Designing a minibinder against SoxR

The target is SoxR, a redox-sensitive MerR family transcriptional activator from Bradyrhizobium.

Target sequence: MELPNRSRMNLAGQYACPEWTWPADELIHIREMSERTSVPASALRYYEKLGLITSERETRESQRRYSKSTFYKIILITLAQSAGFNLDEIAEQLRNLPDIHPLPPKVWGPLHKIWERRIDQRVAELRQLKINLRRCTREASR

Starting binder: SDEELRKKIRILFKQQSSLMYDFFKSLDRKREEGDVSSIDEDFESFGSEFNSLKRELDETILELAQ

Here is the predicted structure of the unmutated complex.
Amino acid sequence: MELPNRSRMNLAGQYACPEWTWPADELIHIREMSERTSVPASALRYYEKLGLITSERETRESQRRYSKSTFYKIILITLAQSAGFNLDEIAEQLRNLPDIHPLPPKVWGPLHKIWERRIDQRVAELRQLKINLRRCTREASR
Amino acid sequence: SDEELRKKIRILFKQQSSLMYDFFKSLDRKREEGDVSSIDEDFESFGSEFNSLKRELDETILELAQ
């Protein structure tokens, strides 16, 4: 049967180990990145176009591959999107972070406070909309 | 209650950052030790846990907004 797909390199003998299991400079293919992050490949290409992430290409092979630290950045992007930030805002957050992966705990505290504030903003906006809706309903029933 | 939901969001944030930290440190450690036997399982476990936490975060934010 099926082997561990991610590790099926390869009996051809040149690969002794899966590419994504090796050092920090180890690279993974865009399809695997998309699967592991649940981000469509088209969105990953768009993130790269915007400069949020970078890919590495081996000119001999012409394959777009991504580092472990890029995987980390993609995960950060998805979390910031959950908090309600758009990609331009996320790009600013990433530029303000140290280029250390994984981020140390002392970096997360301030970041989480920024995300909490954004969530509070979104919640307040939705609640105001609900209040406005109630006003319209009451006025219509007069 | 709003207070309970906000506390849950903070807990989820911490769980997510801890999960990311532990996973990436584990990858570095296994690289240094040459232990690759569990890497596929580690990625699958991380993906499952991360997606579960993210789904719970999204749901909690929506609940707080109601």

All structures and binding changes here come from computation on predicted interfaces, not from measurement.

In the binder's first helix, F13 rests against the target's H112, W115, E116 and I119; in its second, F43 meets target R36 and F71, and L64 meets V123. Is the F13→V + F43→L + L64→P variant a stronger binder than the starting design?

Prediction: No, far weaker. No reliable pose emerges; lost bulk and a helix-breaking proline are plausible causes. The start remains the working design, which is replaced only when a variant improves on it.

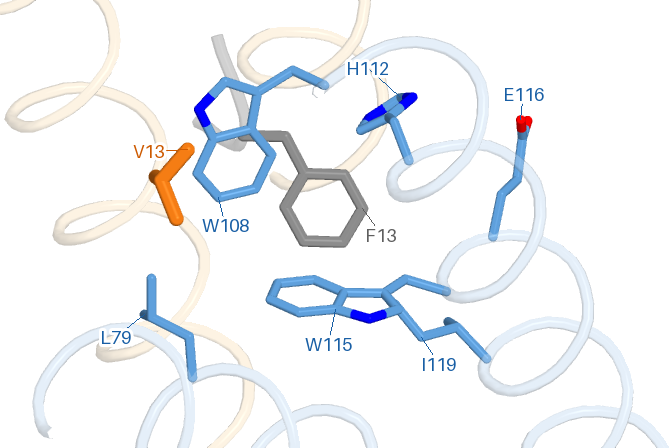
F13→V near target H112, W115 and I119, with the old side chain gray, the new one orange and target residues blue. Here and below, any dashes link polar atoms that lie close in one sampled model; the text goes by what most predictions agree on, which may be fewer bonds.

Binder Q16 touches target L79, R31 touches P23, and D58 hydrogen-bonds to S82. Is Q16→F + R31→T + D58→E worth pursuing for binding?

Prediction: Not for binding; it is about unchanged. F16 and E58 keep their partners, while T31 reaches target W22 and K68, perhaps an even trade.

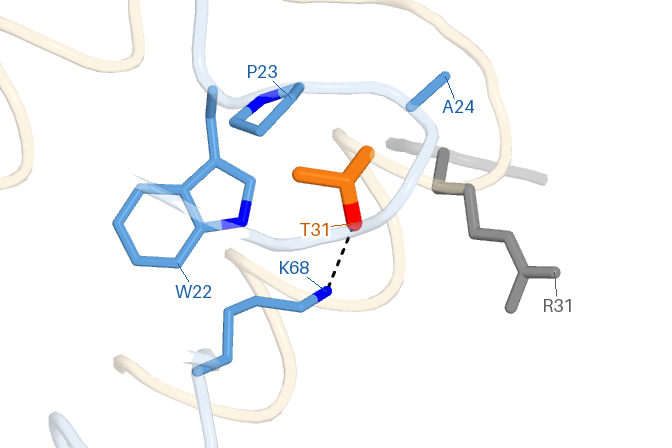
R31→T near target W22, P23 and K68.

In the first helix, binder Y21 lies against target P102, and R31 against P23. Is this binder improved by Y21→F + R31→D?

Prediction: It appears so. The pose shifts, F21 meets target W108, and D31 forms a salt bridge with K68. Aromatic packing and complementary charge could each help. This becomes the working design.

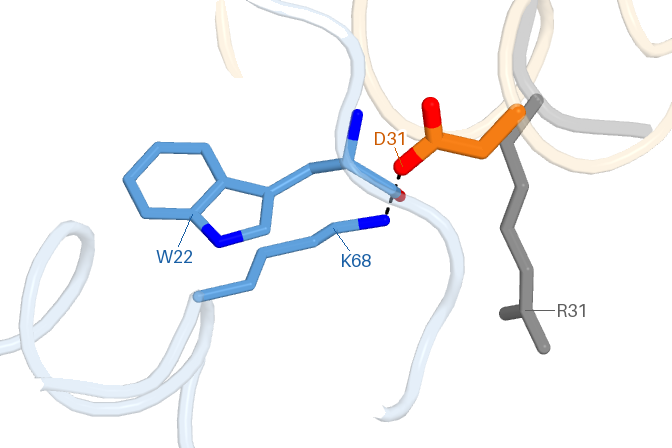
R31→D near target W22 and K68, with the old binder overlaid on the new pose.

Binder F24 now nestles against target Y72, I75 and P102, L27 touches Y72, and K54 touches T78. Does F24→Y + L27→W + K54→T bind more or less avidly?

Prediction: Much less avidly. Y24 adds a hydrogen bond to the backbone of target Y72 and W27 spreads onto W22, K68 and F71, but T54 only grazes S82. The contacts do not explain so large a drop.

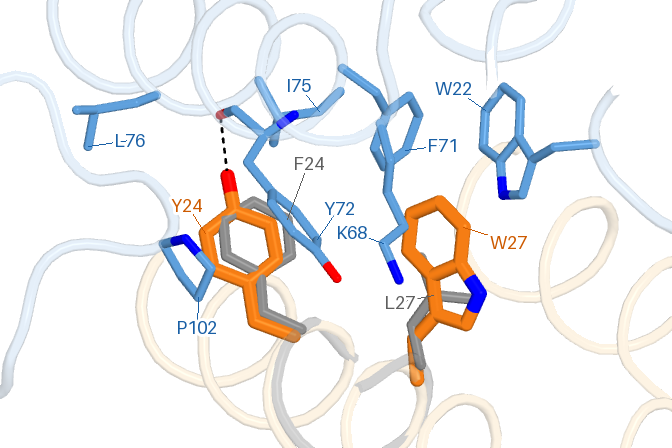
F24→Y + L27→W near target F71, Y72 and P102.

In the second helix, binder F43 contacts target W20, W22, R36 and F71, while I61 skims R122 and L126. Does F43→W + I61→Q at least match the working design?

Prediction: No, it falls far short. W43 loses target W20, and binder E3 loses its salt bridge to R127. The larger ring may fit poorly, or polar Q61 may weaken the binder's own packing.

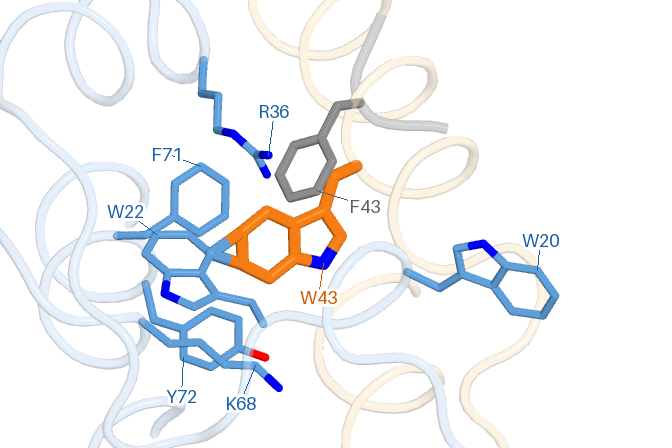
F43→W near target W20, W22, R36 and F71.

Binder R6 leans on target V123, close to the like-charged R127, and F23 touches F71. Does R6→M + F23→Y compromise binding?

Prediction: Yes, severely. M6 removes the like-charge pairing, but Y23 hardly reaches F71, and binder D28 and D31 lose their bonds to target Y72 and K68. Those losses may outweigh any relief.

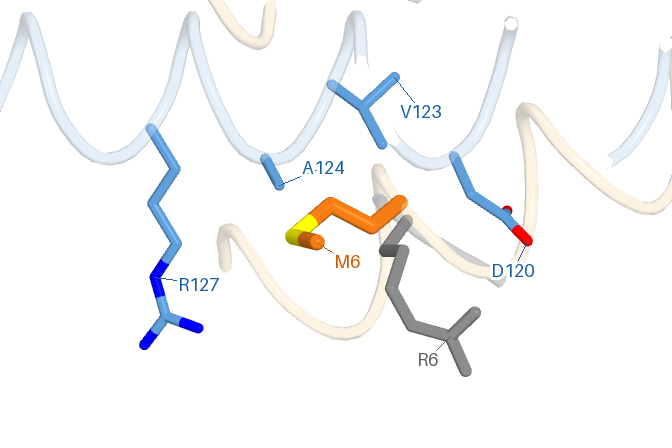
R6→M near target V123 and R127.

Along the second helix, binder D40 hydrogen-bonds to the backbone of target W20, F46 touches I75, and L64 meets V123 and L126. Is D40→S + F46→I + L64→F a stronger binder?

Prediction: No, far weaker. F64 adds target R127, but S40 gives up the hydrogen bond and I46 loses steady contact, suggesting that position 46 needs the reach of phenylalanine.

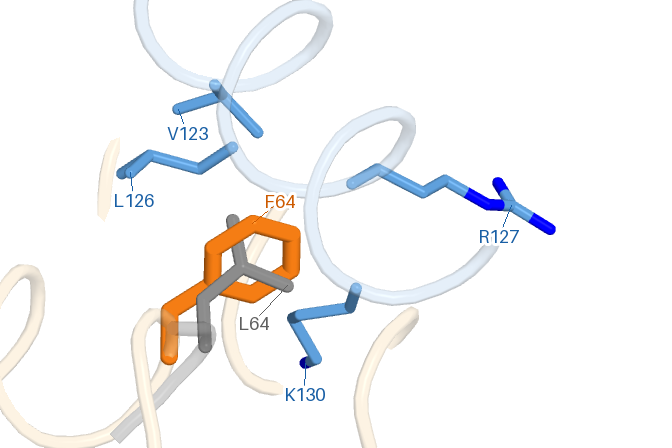
L64→F near target V123, L126 and R127.

Binder R10 forms salt bridges with target E116 and D120, F13 sits among L79, W115 and I119, and F50 covers I75, T78 and L79. Is R10→E + F13→L + F50→Q worth pursuing?

Prediction: No, it binds much worse, with no dependable pose. Putting an acid beside acids and removing aromatic rings from a hydrophobic surface could both be responsible.

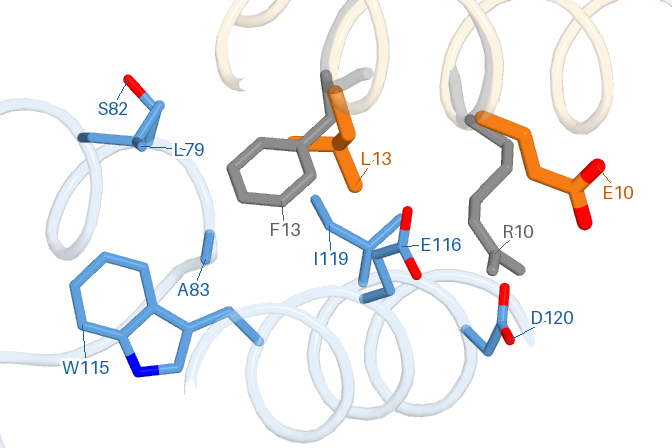
R10→E + F13→L near target W115, E116 and D120, with the variant overlaid on the earlier pose.

Binder M20 fits among target I75, L76, L79 and W108, and F46 also touches I75. Is the binder improved by M20→F + F46→H?

Prediction: It appears not; binding worsens sharply, and the pose is uncertain. A rigid ring may not fit where methionine flexes, and histidine is more polar than phenylalanine.

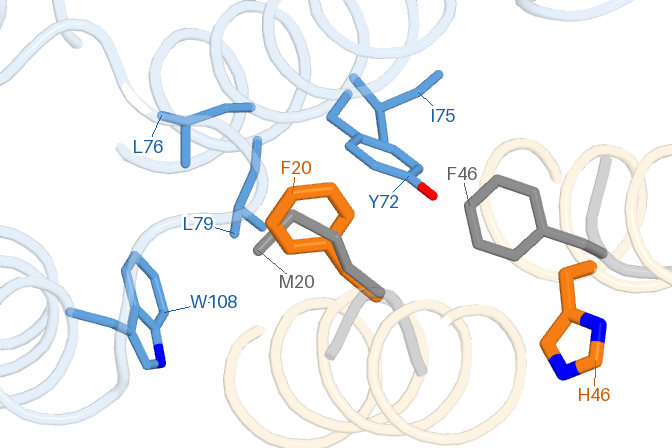
M20→F + F46→H near target I75, L76, L79 and W108.

Binder R10 pairs with target E116 and D120, whereas E44 has no lasting target contact. Does R10→A + E44→W bind more or less avidly?

Prediction: Far less avidly. A10 merely brushes E116 and W44 finds no steady partner, so the missing salt bridges are the likelier cause.

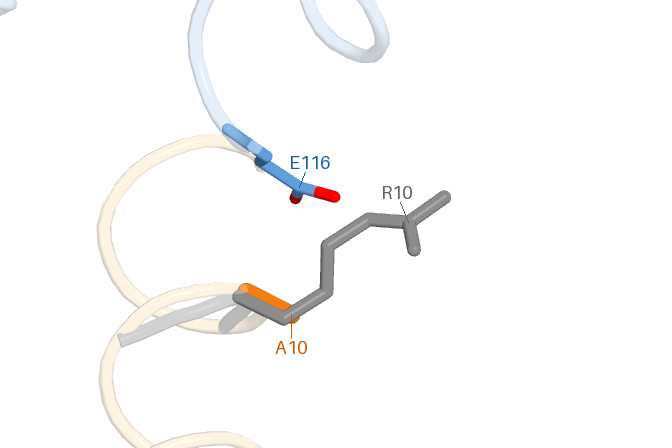
R10→A near target E116, with the old binder overlaid on the new pose.

Binder R10 faces that acidic pair, F24 lies by target Y72 and I75, and F43 by W20 and W22. Does R10→K + F24→L + F43→Y hold level with the working design?

Prediction: No, it falls well short. K10 bridges only to D120, L24 loses I75, and Y43 hydrogen-bonds to R36 but leaves both tryptophans. Even conservative changes may add up.

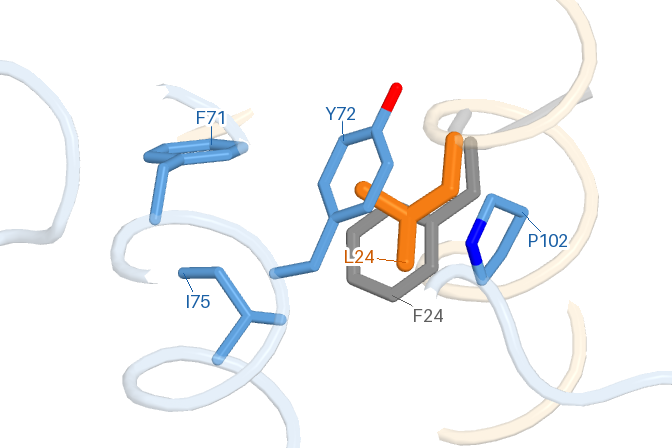
F24→L near target F71, Y72, I75 and P102.

Binder F24 contacts target Y72, I75 and P102, and N51, in the second helix, hydrogen-bonds to S38. Does F24→M + N51→Q compromise binding?

Prediction: Yes, it does. M24 keeps the same neighbors, while Q51 touches S38 without the hydrogen bond. Methionine may fill its site less snugly than a flat ring.

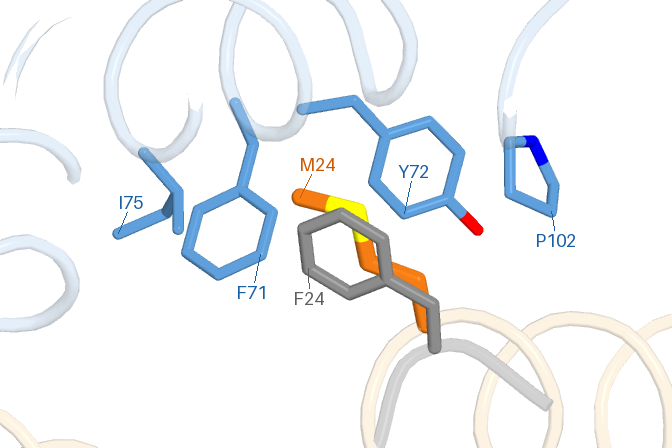
F24→M near target Y72, I75 and P102.

Binder F24 and F43 both lie against aromatic target residues, Y72 and F71 respectively. Is F24→K + F43→L a stronger binder?

Prediction: No, much weaker. K24 retains only target P102, L43 only W22 and R36, and binder D28 and D31 lose their polar links. A charge in the hydrophobic site at 24 is the likely problem.

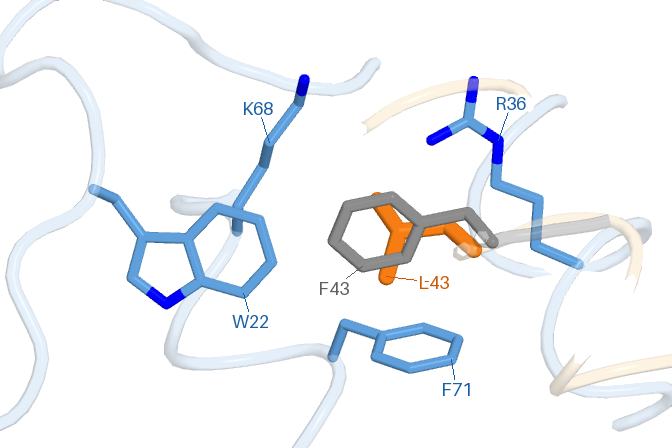
F43→L near target W22, R36 and F71, with the old binder overlaid on the new pose.

A turn beyond F24 and its hydrophobic site, binder D28 bonds to target K68 and Y72; N51 bonds to S38. Is F24→V + D28→M + N51→T worth pursuing?

Prediction: No, it binds far worse. T51 preserves its hydrogen bond, but V24 misses target I75 and M28 has no stable contact, which points toward the first helix.

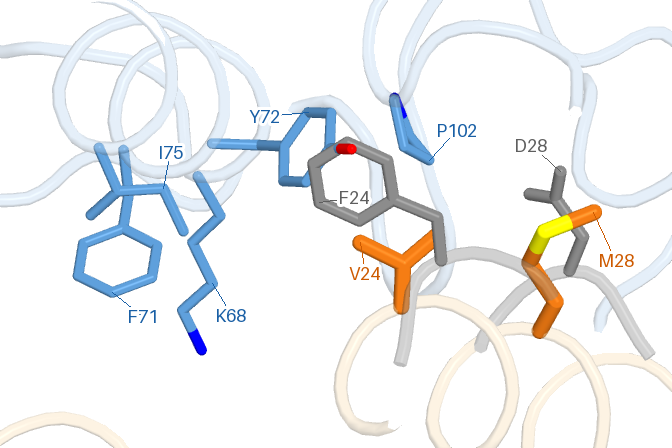
F24→V + D28→M near target K68, Y72 and I75.

Binder L27 touches target Y72, and L64, near the chain's end, covers V123 and L126. Is the binder improved by L27→I + L64→G?

Prediction: It appears not; binding worsens. I27 makes only glancing contact, and G64 offers just a backbone hydrogen bond to target R127. Reduced hydrophobic packing probably contributes.

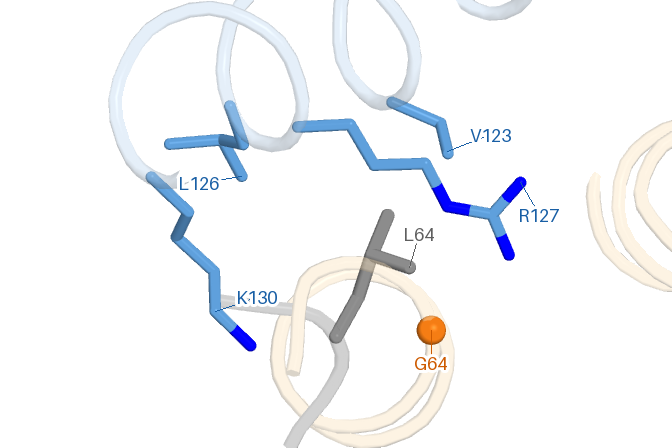
L64→G near target V123, L126 and R127.

Binder F24 sits against target Y72, I75 and P102, while E44 has no regular partner. Does F24→M + E44→S bind more or less avidly?

Prediction: Less avidly. M24 loses I75 and S44 remains unengaged. Since F24→M is shared with an earlier weakened variant, it is the likelier cause.

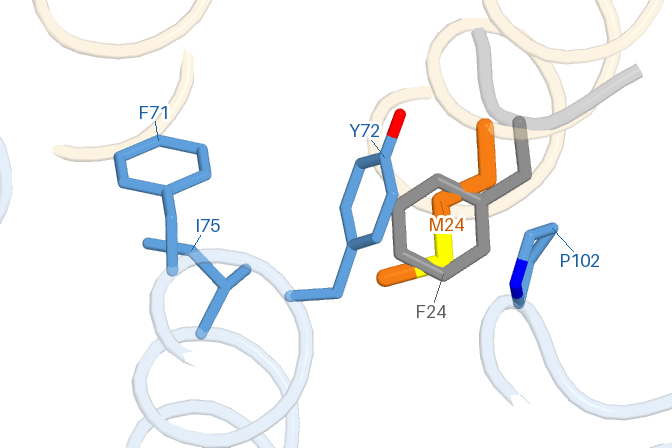
F24→M near target F71, Y72, I75 and P102.

Binder F13 and F50 flank target L79 from opposite helices, with F13 also meeting S82, A83 and W115. Is F13→Y + F50→A at least as good as the working design?

Prediction: No, it is far worse, and no convincing pose is found. The hydroxyl may be hard to bury, and alanine probably leaves a gap.

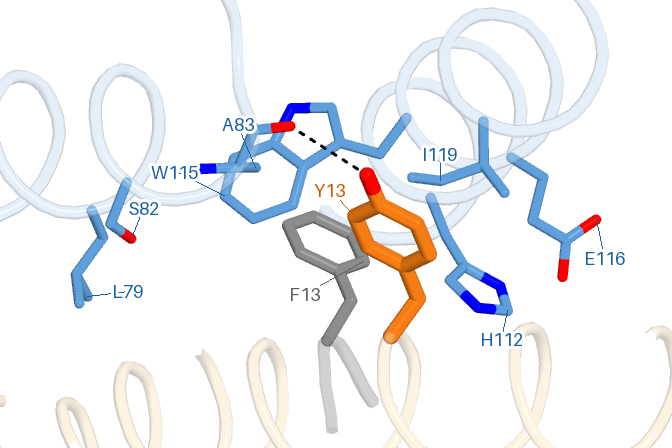
F13→Y near target L79, S82, A83 and W115.

In the second helix, binder F43 contacts target W20, W22, R36 and F71, G47 has no steady contact, and N51 bonds to S38. Does F43→L + G47→N + N51→Q compromise binding?

Prediction: It does not; it strengthens it. L43 keeps R36 and F71, N47 touches T37 and hydrogen-bonds to S38, and Q51 bonds to the backbone of T37. F43→L and N51→Q each appeared in weaker variants, so N47 or the combination may matter, though neither is isolated. This becomes the working design.

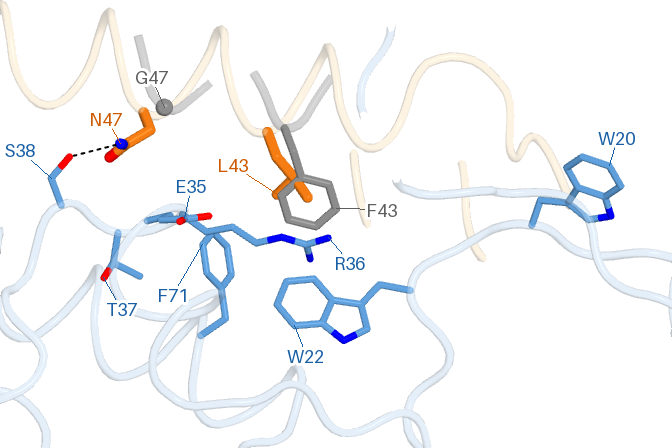
F43→L + G47→N near target R36, T37, S38 and F71.

The best design thus carries Y21→F + R31→D + F43→L + G47→N + N51→Q and is predicted to bind far better than the start.

Final binder: SDEELRKKIRILFKQQSSLMFDFFKSLDRKDEEGDVSSIDEDLESFNSEFQSLKRELDETILELAQ

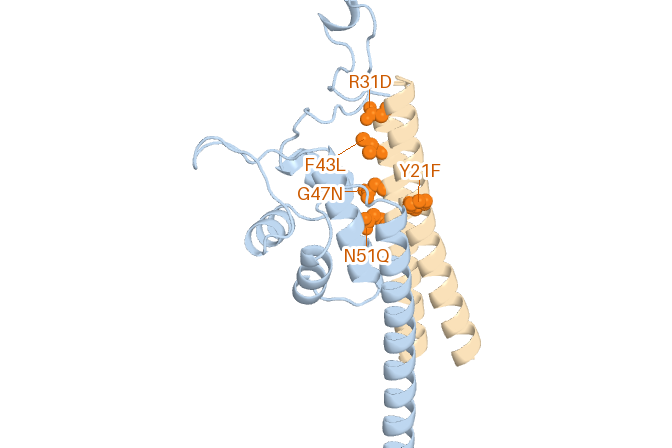
The final complex, with the target pale blue, the binder pale orange and the changed side chains as orange spheres.

For this target, the predictions favor a hydrophobic center: binder F13, M20, F21, F24, F46 and F50 against target Y72, I75, L79, W108 and W115, with leucine at 27, 43 and 64. Around it they favor arginine at binder position 10 facing target D120, aspartates at 28 and 31 near Y72 and K68, and amides at 47 and 51 beside T37 and S38.

They disfavor replacing binder F13, F24 or R10, even conservatively, and putting small or polar side chains in the center. Because changes always came in groups, these preferences remain inferences.